Mutating a minibinder against a bacterial nucleotidyltransferase domain protein

The target was a bacterial polymerase beta nucleotidyltransferase domain-containing protein.

Target sequence: MRFLSTFEPITHLTLNTALKRGQRLQSFFRKQRVDLVFLHGSLAKDALKPLSDVDIAVLFTTDDYDYKKISEISSKLSKVLNREDIDLAILNHASPLLWMQILCNSKILYCRSQKALKQFRLRAIQKYLATKHLRDTFHHYMEESILRG

Starting binder sequence: MDDDLPFTLETAKALLKFLKEIVEEYGDDGKFVLDKIKNEDGTPITMTIDQIKIMIEDVEELIEELEEEQ

Co-folded model of the target and the binder:
């Protein structure tokens, strides 16, 4: 039963609340030259526990971001979501695993354009397919008990 | 501004064929399990067929764009 009215931590955050509060950040993300922001992990499944990190992924329009810009985004998200535990992942050079996790299990917090979102989906599946040969080679070696990747 | 698309016409057509075969194999209600990658908790990463169909539309549009550039 979903009865939480008598006990709810001050830092509890639901998916719906995060998406609604995230709508306040549209101009901010545009000015920061961000293409996409995703909620992922347990929050995207509406299963965030009080002590879990809030998993957020960002794709910048170009690679000209720096630590100051990342820090500003993290701080703004922390303030708007009223959470100190933002785990901000930068997709621009992230692994194919993270890209596929986001493609398959995320909610969009910010989207600059449908073109950016289409490009994200195409890039994610291409990254996955590009690694398929390596995974097949690695799996073959593991079955023969020869190598570790 | 045009994006840096990593696809050629040939690889885009191969991707389209791959995605369509998934839809044919699993039908409308299936889930495609991604090979050899998993979530942090060990559960499989899956795509719904609806997600695959969105990708098919994206790839079909990409192919049209690439054919116009020839």
């Amino acid at each position: 039963m979903r009865f939480l009215s008598t006990f709810e931590p001050i830092t509890h955050l639901t998916l719906n609340t995060a998406l609604k509060r995230g709508q306040r950040l549209q101009s901010f993300f545009r000015k920061q030259r961000v293409d996409l922001v995703f909620l992922h992990g347990s929050l995207a499944k509406d299963a965030l526990k009080p002590l879990s990190d809030v998993d957020i992924a960002v794709l910048f329009t170009t690679d000209d971001y720096d630590y100051k810009k990342i820090s500003e985004i993290s701080s703004k998200l922390s303030k708007v979501l009223n959470r100190e535990d933002i785990d901000l992942a930068i997709l621009n050079h992230a692994s194919p695993l993270l890209w596929m996790q986001i493609l398959c299990n995320s909610k969009i917090l910010y989207c600059r354009s449908q073109k950016a979102l289409k490009q994200f989906r195409l890039r994610a599946i291409q990254k996955y397919l590009a690694t398929k040969h390596l995974r097949d080679t690695f799996h073959h070696y593991m079955e023969e008990s020869i190598l570790r990747g | 501004m045009d994006d840096d698309l990593p696809f050629t016409l040939e690889t885009a057509k191969a991707l389209l064929k791959f995605l369509k075969e998934i839809v044919e194999e699993y039908g409308d209600d299936g889930k495609f399990v991604l090979d050899k990658i998993k979530n942090e908790d060990g559960t499989p990463i899956t795509m719904t067929i609806d997600q695959i169909k969105i990708m098919i539309e994206d790839v079909e549009e990409l192919i049209e764009e690439l054919e116009e550039e020839q």

All structures and effects on binding described here were computed predictions, not measurements.

In step 1, predicted binding after D3S was on par with that of the parent sequence, here the starting design. Neither aspartate nor serine at this binder loop position kept a steady contact. New contacts elsewhere, including a salt bridge from binder Asp41 to target Lys45, brought no net benefit, and the mutation was dropped.

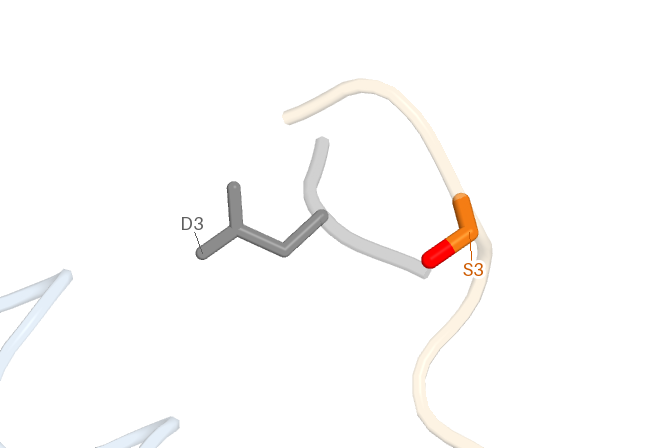
D3S, with the old binder laid onto the new pose and no target residue near enough to draw; close-ups show old side chains in gray, new ones in orange and target residues in blue. These views use one predicted model apiece and draw its polar contacts as dashes; some don't hold up in repeat predictions, and the text doesn't count them.

Step 2 introduced N39D+D50S, and the binder was predicted to bind less readily. Its loop residue Asn39 had grazed target Gln101 and Asn105, whereas Asp39 formed a salt bridge with target Lys45. Position 50 in helix 2 stayed out of contact. Binder Asp35 lost its backbone hydrogen bond to target Tyr128, and binder Glu40 approached the like-charged target Asp55, costs that may have outweighed the bridge. Neither mutation was kept.

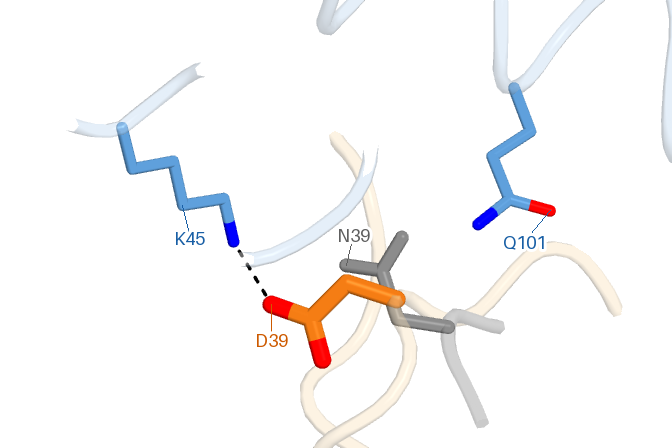
N39D, with the old binder laid onto the new pose, beside target Lys45 and Gln101.

When the binder took on F7Y+F32W in step 3, its predicted engagement with the target was greatly enhanced. Tyr7, in a binder loop, retained phenylalanine's packing against target Leu122 and Gln126 and added a hydrogen bond to the Leu122 backbone, as tyrosine's hydroxyl allows. In binder strand 1, Phe32 had made no lasting contact, but the larger Trp32 reached target Tyr128. Either mutation or both could explain the gain, and both entered the parent sequence.

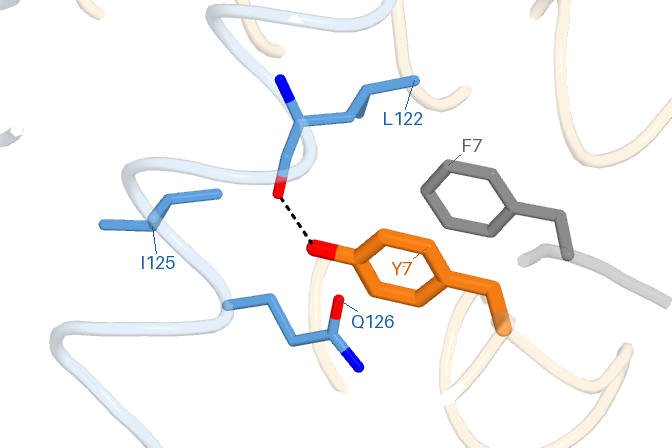
F7Y with target Leu122, Ile125 and Gln126.

For E21V+V59L in step 4, the predicted change in binding was a large decrease. Glu21 in binder helix 1 had packed against and hydrogen-bonded to target Tyr141, while Val59 in helix 2 had only brushed target Leu122. The variant could not be placed reliably on the target and was discarded. Valine's inability to make that hydrogen bond was one possible cause, and crowding by the larger leucine another.

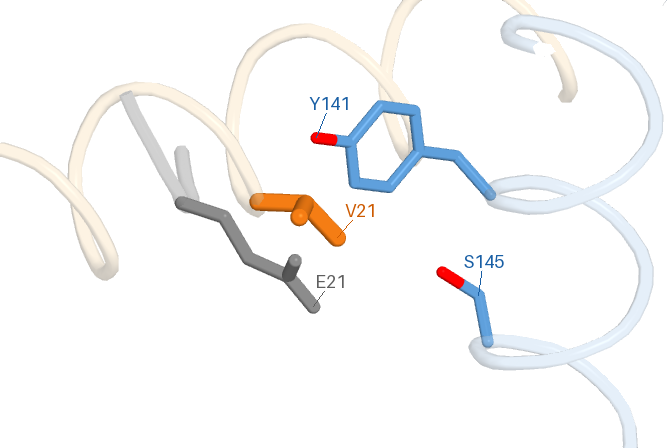
E21V with target Tyr141 and Ser145.

According to the prediction in step 5, I54V made the binder no better or worse at holding the target. Both side chains rested against target Arg121 from helix 2, suggesting that isoleucine's extra carbon added little. The parent sequence retained Ile54.

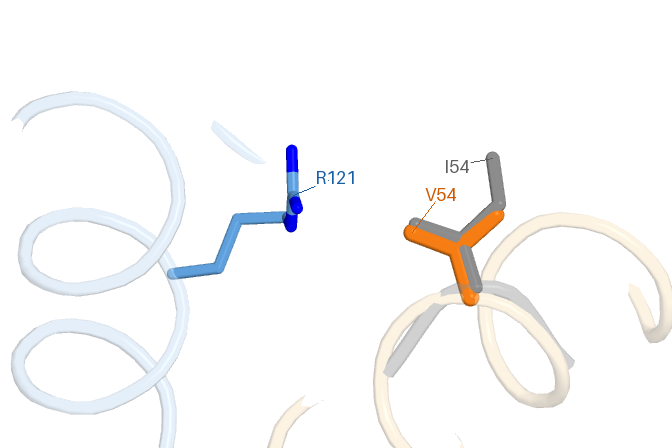
I54V with target Arg121.

In step 6, modelled binding after E10R was about equal to that of the parent sequence. Glu10 in binder helix 1 had touched target Ile146, and arginine reached target Met142 as well. Neither partner was charged, which may explain why reversing the charge mattered so little. The mutation was not carried forward.

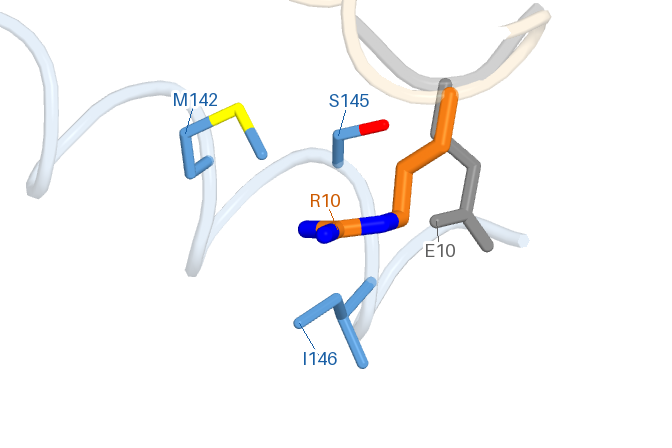
E10R with target Met142, Ser145 and Ile146.

Step 7 introduced L5N+E65Y, and the binder was expected to bind far less readily. Loop position 5 had no steady partner before or after. In binder helix 2, Glu65 had formed a salt bridge with target Lys118, which the neutral tyrosine could not replace. Binder Ala14 and Asp35 also lost their packing against target Phe138 and Leu134, respectively. These losses may have acted together, and the pair was rejected.

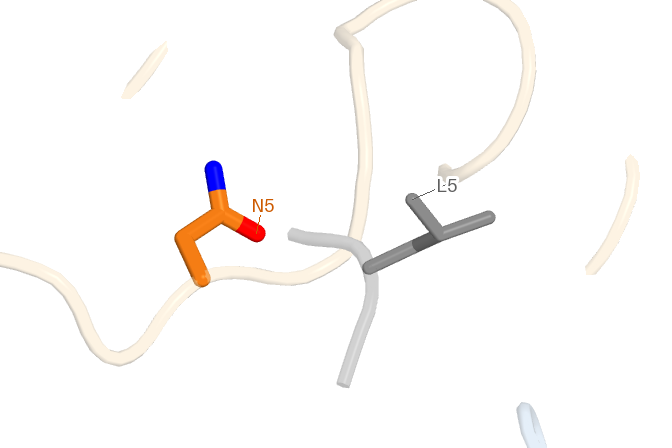
L5N, with the old binder laid onto the new pose and no target residue near enough to draw.

With E10L+E21M in step 8, predicted engagement was severely impaired, and no dependable bound arrangement emerged. The two helix 1 glutamates had contacted target Ile146 and Tyr141, respectively. As in step 4, binder Glu21 gave way to a nonpolar residue, hinting that its polarity mattered, although it was never mutated alone. The parent sequence stood.

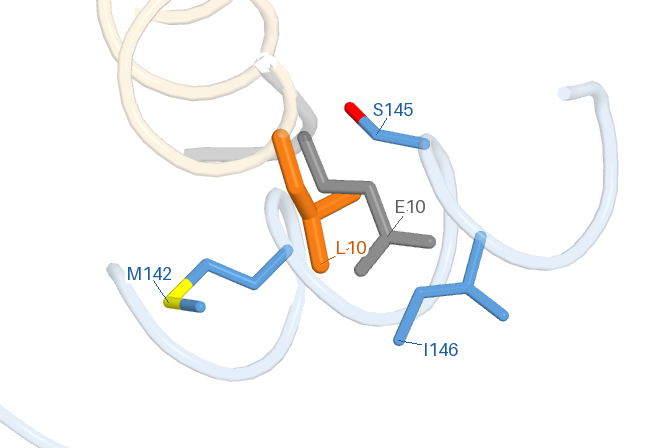
E10L with target Met142, Ser145 and Ile146.

For I37M+M55I in step 9, the computed change in binding was an increase. Binder loop residue Ile37 had lain against target Leu97, Met100 and Tyr128, and the longer, more flexible methionine also reached Pro96. In binder helix 2, Ile55 kept methionine's contact with target Ile125 and added Leu103. Broader hydrophobic coverage at either site plausibly outweighed the lost contact between binder Lys36 and target Leu134. Both mutations were carried forward.

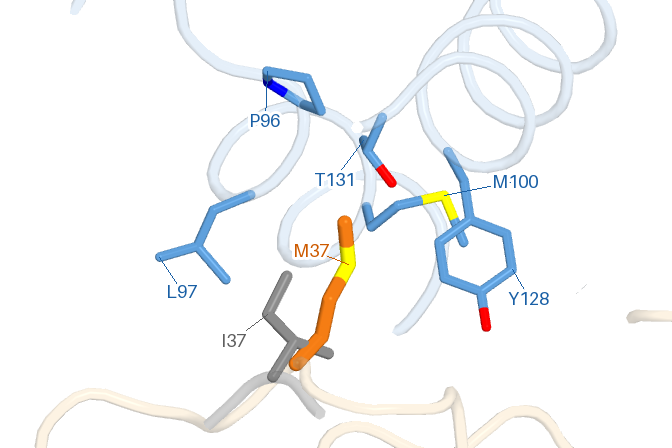
I37M with target Pro96, Leu97, Met100, Tyr128 and Thr131.

According to the prediction in step 10, L34K+K36M made the binder much worse at holding the target. Binder loop residue Leu34 had packed against target Met100 and Tyr128, but lysine found no stable partner. Binder Lys36 had touched target His133 and formed a salt bridge with target Asp136, whereas Met36 lay against target Met100, and the binder shifted as a whole. A charge at position 34 probably suited that hydrophobic patch poorly, though the lost bridge may also have counted. Both mutations were dropped.

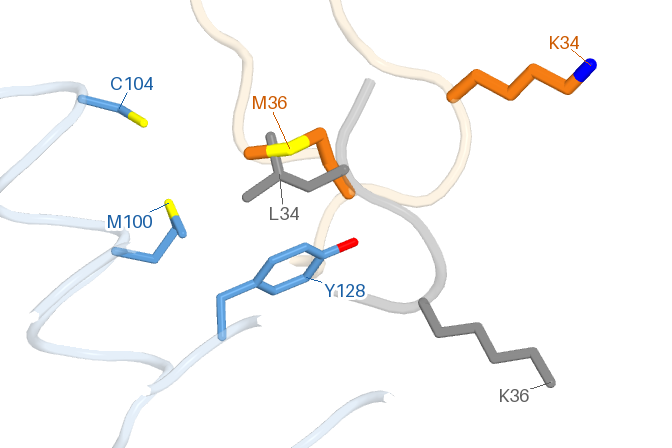
L34K+K36M, with the old binder laid onto the new pose, beside target Met100, Cys104 and Tyr128.

In step 11, predicted binding after K31E roughly matched that of the parent sequence. This strand 1 position had no lasting target contact with either charge, which probably explained its tolerance. The binder kept Lys31.

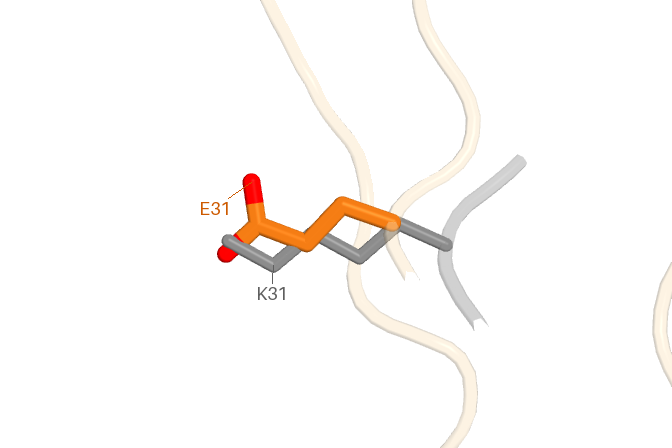
K31E, with no target residue near enough to draw.

Step 12 introduced L62I, and the binder was predicted to bind much less readily. Leu62 in binder helix 2 had packed against target Leu122, which isoleucine scarcely reached. Binder Tyr7 lost both its hydrogen bond to that residue's backbone and its packing against target Gln126, while binder Leu15 moved from target Ile125 to Leu122. Because leucine and isoleucine are isomers, shape was the likely cause: branching nearer the backbone apparently disturbed a whole cluster of contacts. Leucine was retained.

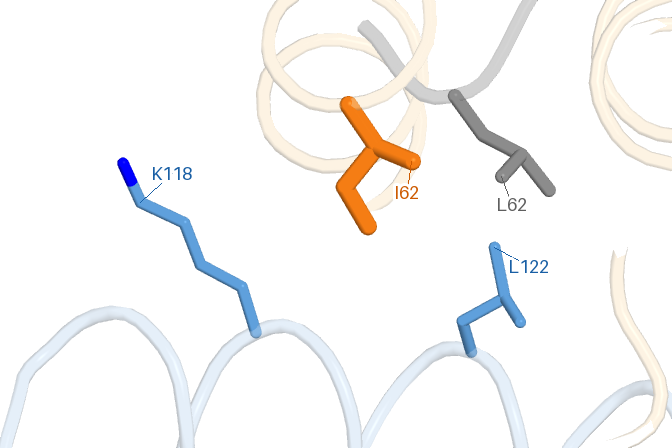
L62I with target Lys118 and Leu122.

When the binder took on L34F+D58L in step 13, its expected engagement was greatly impaired, and its placement became uncertain. Asp58 in binder helix 2 had formed a salt bridge with target Arg121 and touched target Lys118 and Leu122, so leucine removed a charge suited to that basic surface. Phenylalanine may also have been too bulky for the loop site against target Met100 and Tyr128. The effects could not be separated, and neither mutation was kept.

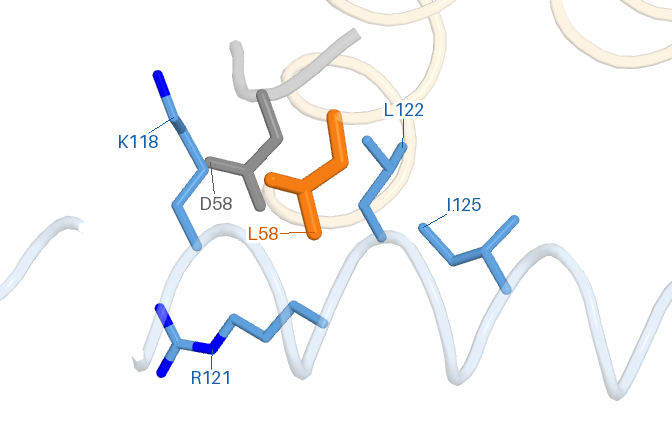
D58L with target Lys118, Arg121, Leu122 and Ile125.

For D2N+F18E+L34N+K38Y in step 14, the predicted change in binding was a decrease. Loop positions 2 and 38 made at most glancing contacts before and after. Replacing Phe18 in binder helix 1 removed packing against target Tyr141, and binder Asn34 kept target Tyr128 but lost Met100. Binder Trp32 and Asp35 also let go of target Tyr128. Trading hydrophobic side chains for polar ones was a plausible cause, and the set was discarded.

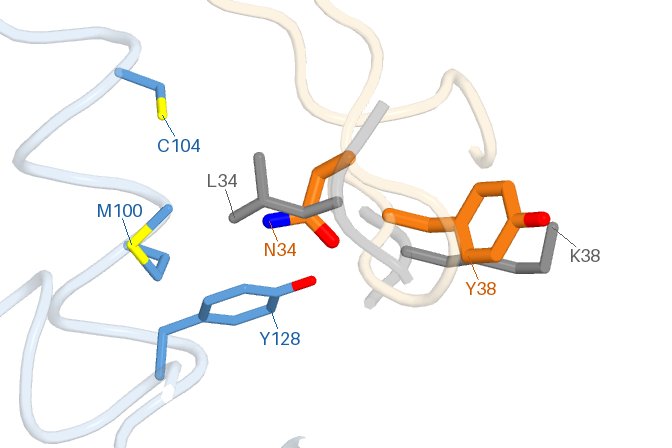
L34N+K38Y with target Met100, Cys104 and Tyr128.

According to the prediction in step 15, I45L made the binder better at holding the target. Its loop residue Ile45 had packed against target Gln101 and Cys104, and leucine added Met100. Nearby, the backbone of binder Lys38 gained a hydrogen bond to target Gln101, and binder Asn39 gained one to target Asn105, although binder Glu40 drew near target Asp55. Leucine's shape apparently let the loop settle more closely, and it joined the parent sequence.

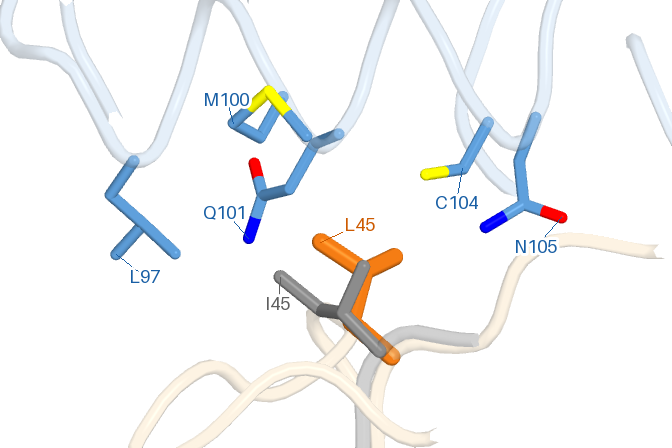
I45L with target Leu97, Met100, Gln101, Cys104 and Asn105.

In step 16, modelled binding after M37L+E40D+I55D+E61K was far worse than that of the parent sequence, with no trustworthy complex to inspect. In the binder loop, Met37 had covered the patch around target Leu97, and Glu40 had sat near target Asp55. In helix 2, aspartate put a charge where isoleucine had met target Leu103 and Ile125, and lysine replaced a glutamate paired with target Lys118. Charge burial and repulsion were reasonable suspects, but no mutation could be singled out. All were dropped.

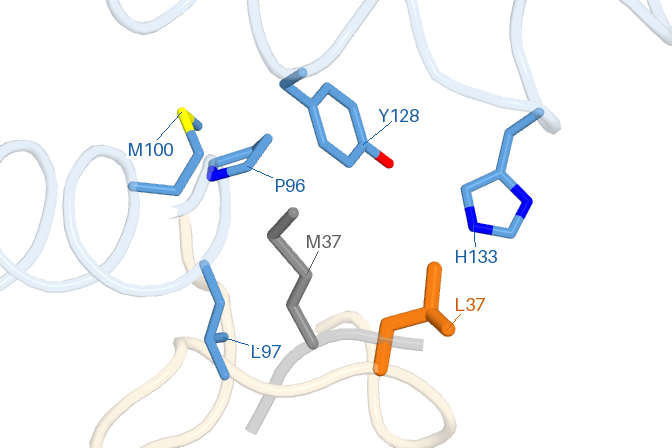
M37L, with the variant laid onto the earlier pose, beside target Pro96, Leu97, Met100, Tyr128 and His133.

Step 17 introduced L15F+I55Q, and the binder was predicted to bind far less readily. Phe15 in binder helix 1 kept leucine's contact with target Ile125 and added Leu129 and Phe138. Binder Gln55 retained target Ile125 and lost Leu103, instead packing against target Arg121 and hydrogen-bonding to its backbone. Helix 1 gained further contacts, so the contacts alone did not explain the result. Burying a polar amide may have been costly. The parent sequence was unchanged.

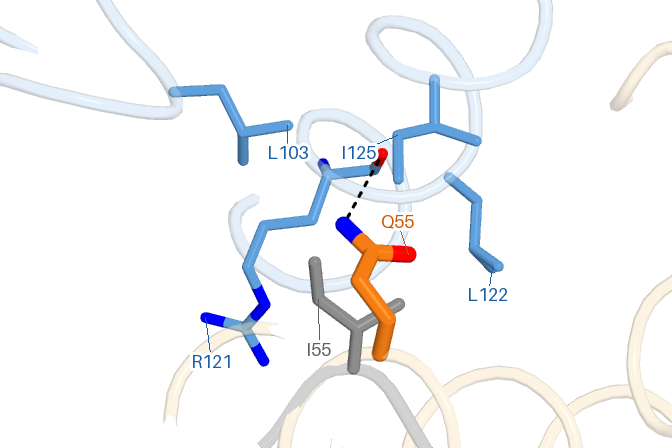
I55Q with target Leu103, Arg121, Leu122 and Ile125.

With D2K+D35E+K36G+Q51L in step 18, predicted engagement was enhanced. Loop position 2 remained out of contact. Binder Glu35 preserved the backbone hydrogen bond to target Tyr128 and added one to target Arg135, which binder Gly36 lightly touched where lysine had lacked a partner. In helix 2, Q51L exchanged a hydrogen bond to the backbone of target Cys104 for packing against target Leu103. A more pliable loop or the new hydrophobic contact may have helped, and all four mutations were adopted together.

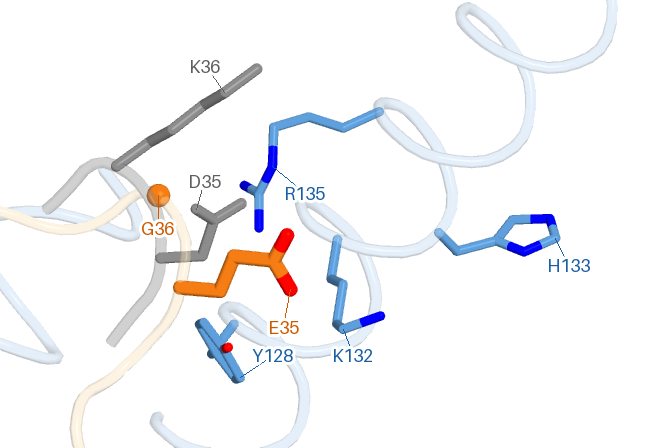
D35E+K36G with target Tyr128, Lys132, His133 and Arg135.

For P6A+L34V+E40D+E61D in step 19, essentially no change in binding was predicted. In the binder's loops, Ala6 replaced proline's packing against target Gln126 with a backbone hydrogen bond, Val34 still met target Met100 and Tyr128, and Asp40 hydrogen-bonded to target Gln101 instead of lying near target Asp55. In binder helix 2, Asp61 kept the salt bridge to target Lys118, but Glu65 lost its own. Gains and losses may have cancelled, and the set was not adopted.

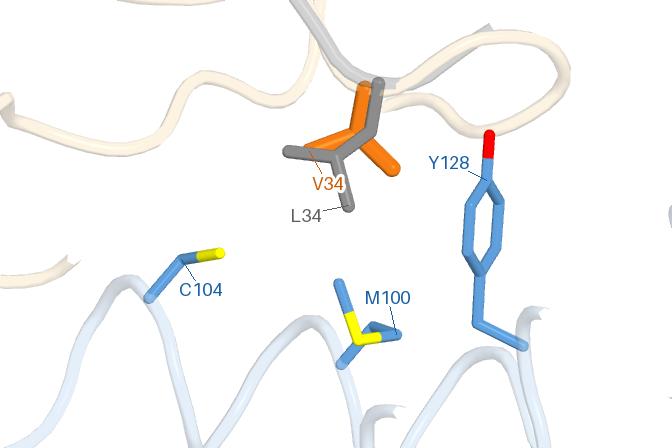
L34V with target Met100, Cys104 and Tyr128.

The best design was therefore that of step 18, carrying D2K+F7Y+F32W+D35E+K36G+I37M+I45L+Q51L+M55I. Its interface was confidently modelled, and its predicted binding was far better than that of the starting design.

Final binder sequence: MKDDLPYTLETAKALLKFLKEIVEEYGDDGKWVLEGMKNEDGTPLTMTIDLIKIIIEDVEELIEELEEEQ

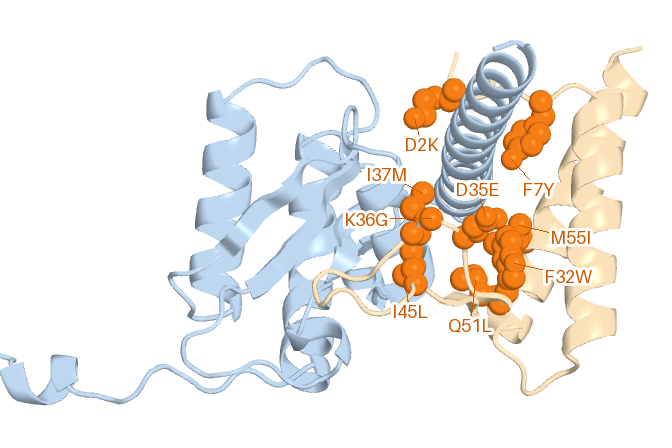
The final complex, with the target pale blue, the binder pale orange and side chains that differ from the start as orange spheres.

Overall, the predictions favored hydrophobic cover over two neighboring target surfaces. Binder Trp32, Leu34, Met37, Leu45, Met47 and Leu51 covered the region around target Leu97, Met100, Leu103, Cys104 and Tyr128, supported by hydrogen bonds from binder positions 35, 38 and 39. Binder Tyr7, Leu15, Ile55 and Leu62 covered target Leu122, Ile125 and Gln126, with the tyrosine also bonding to the target backbone. Acidic residues at binder positions 58, 61 and 65 complemented target Lys118 and Arg121.

The clearest preference, shown by single mutations, was for leucine over isoleucine at binder positions 45 and 62, whereas positions 3, 10, 31 and 54 tolerated the substitutions tried. On the less certain evidence of combined mutations, the predictions favored keeping binder Glu21, preserving the acidic residues facing the target's basic patch, and avoiding polar or charged side chains at binder positions 34 and 55.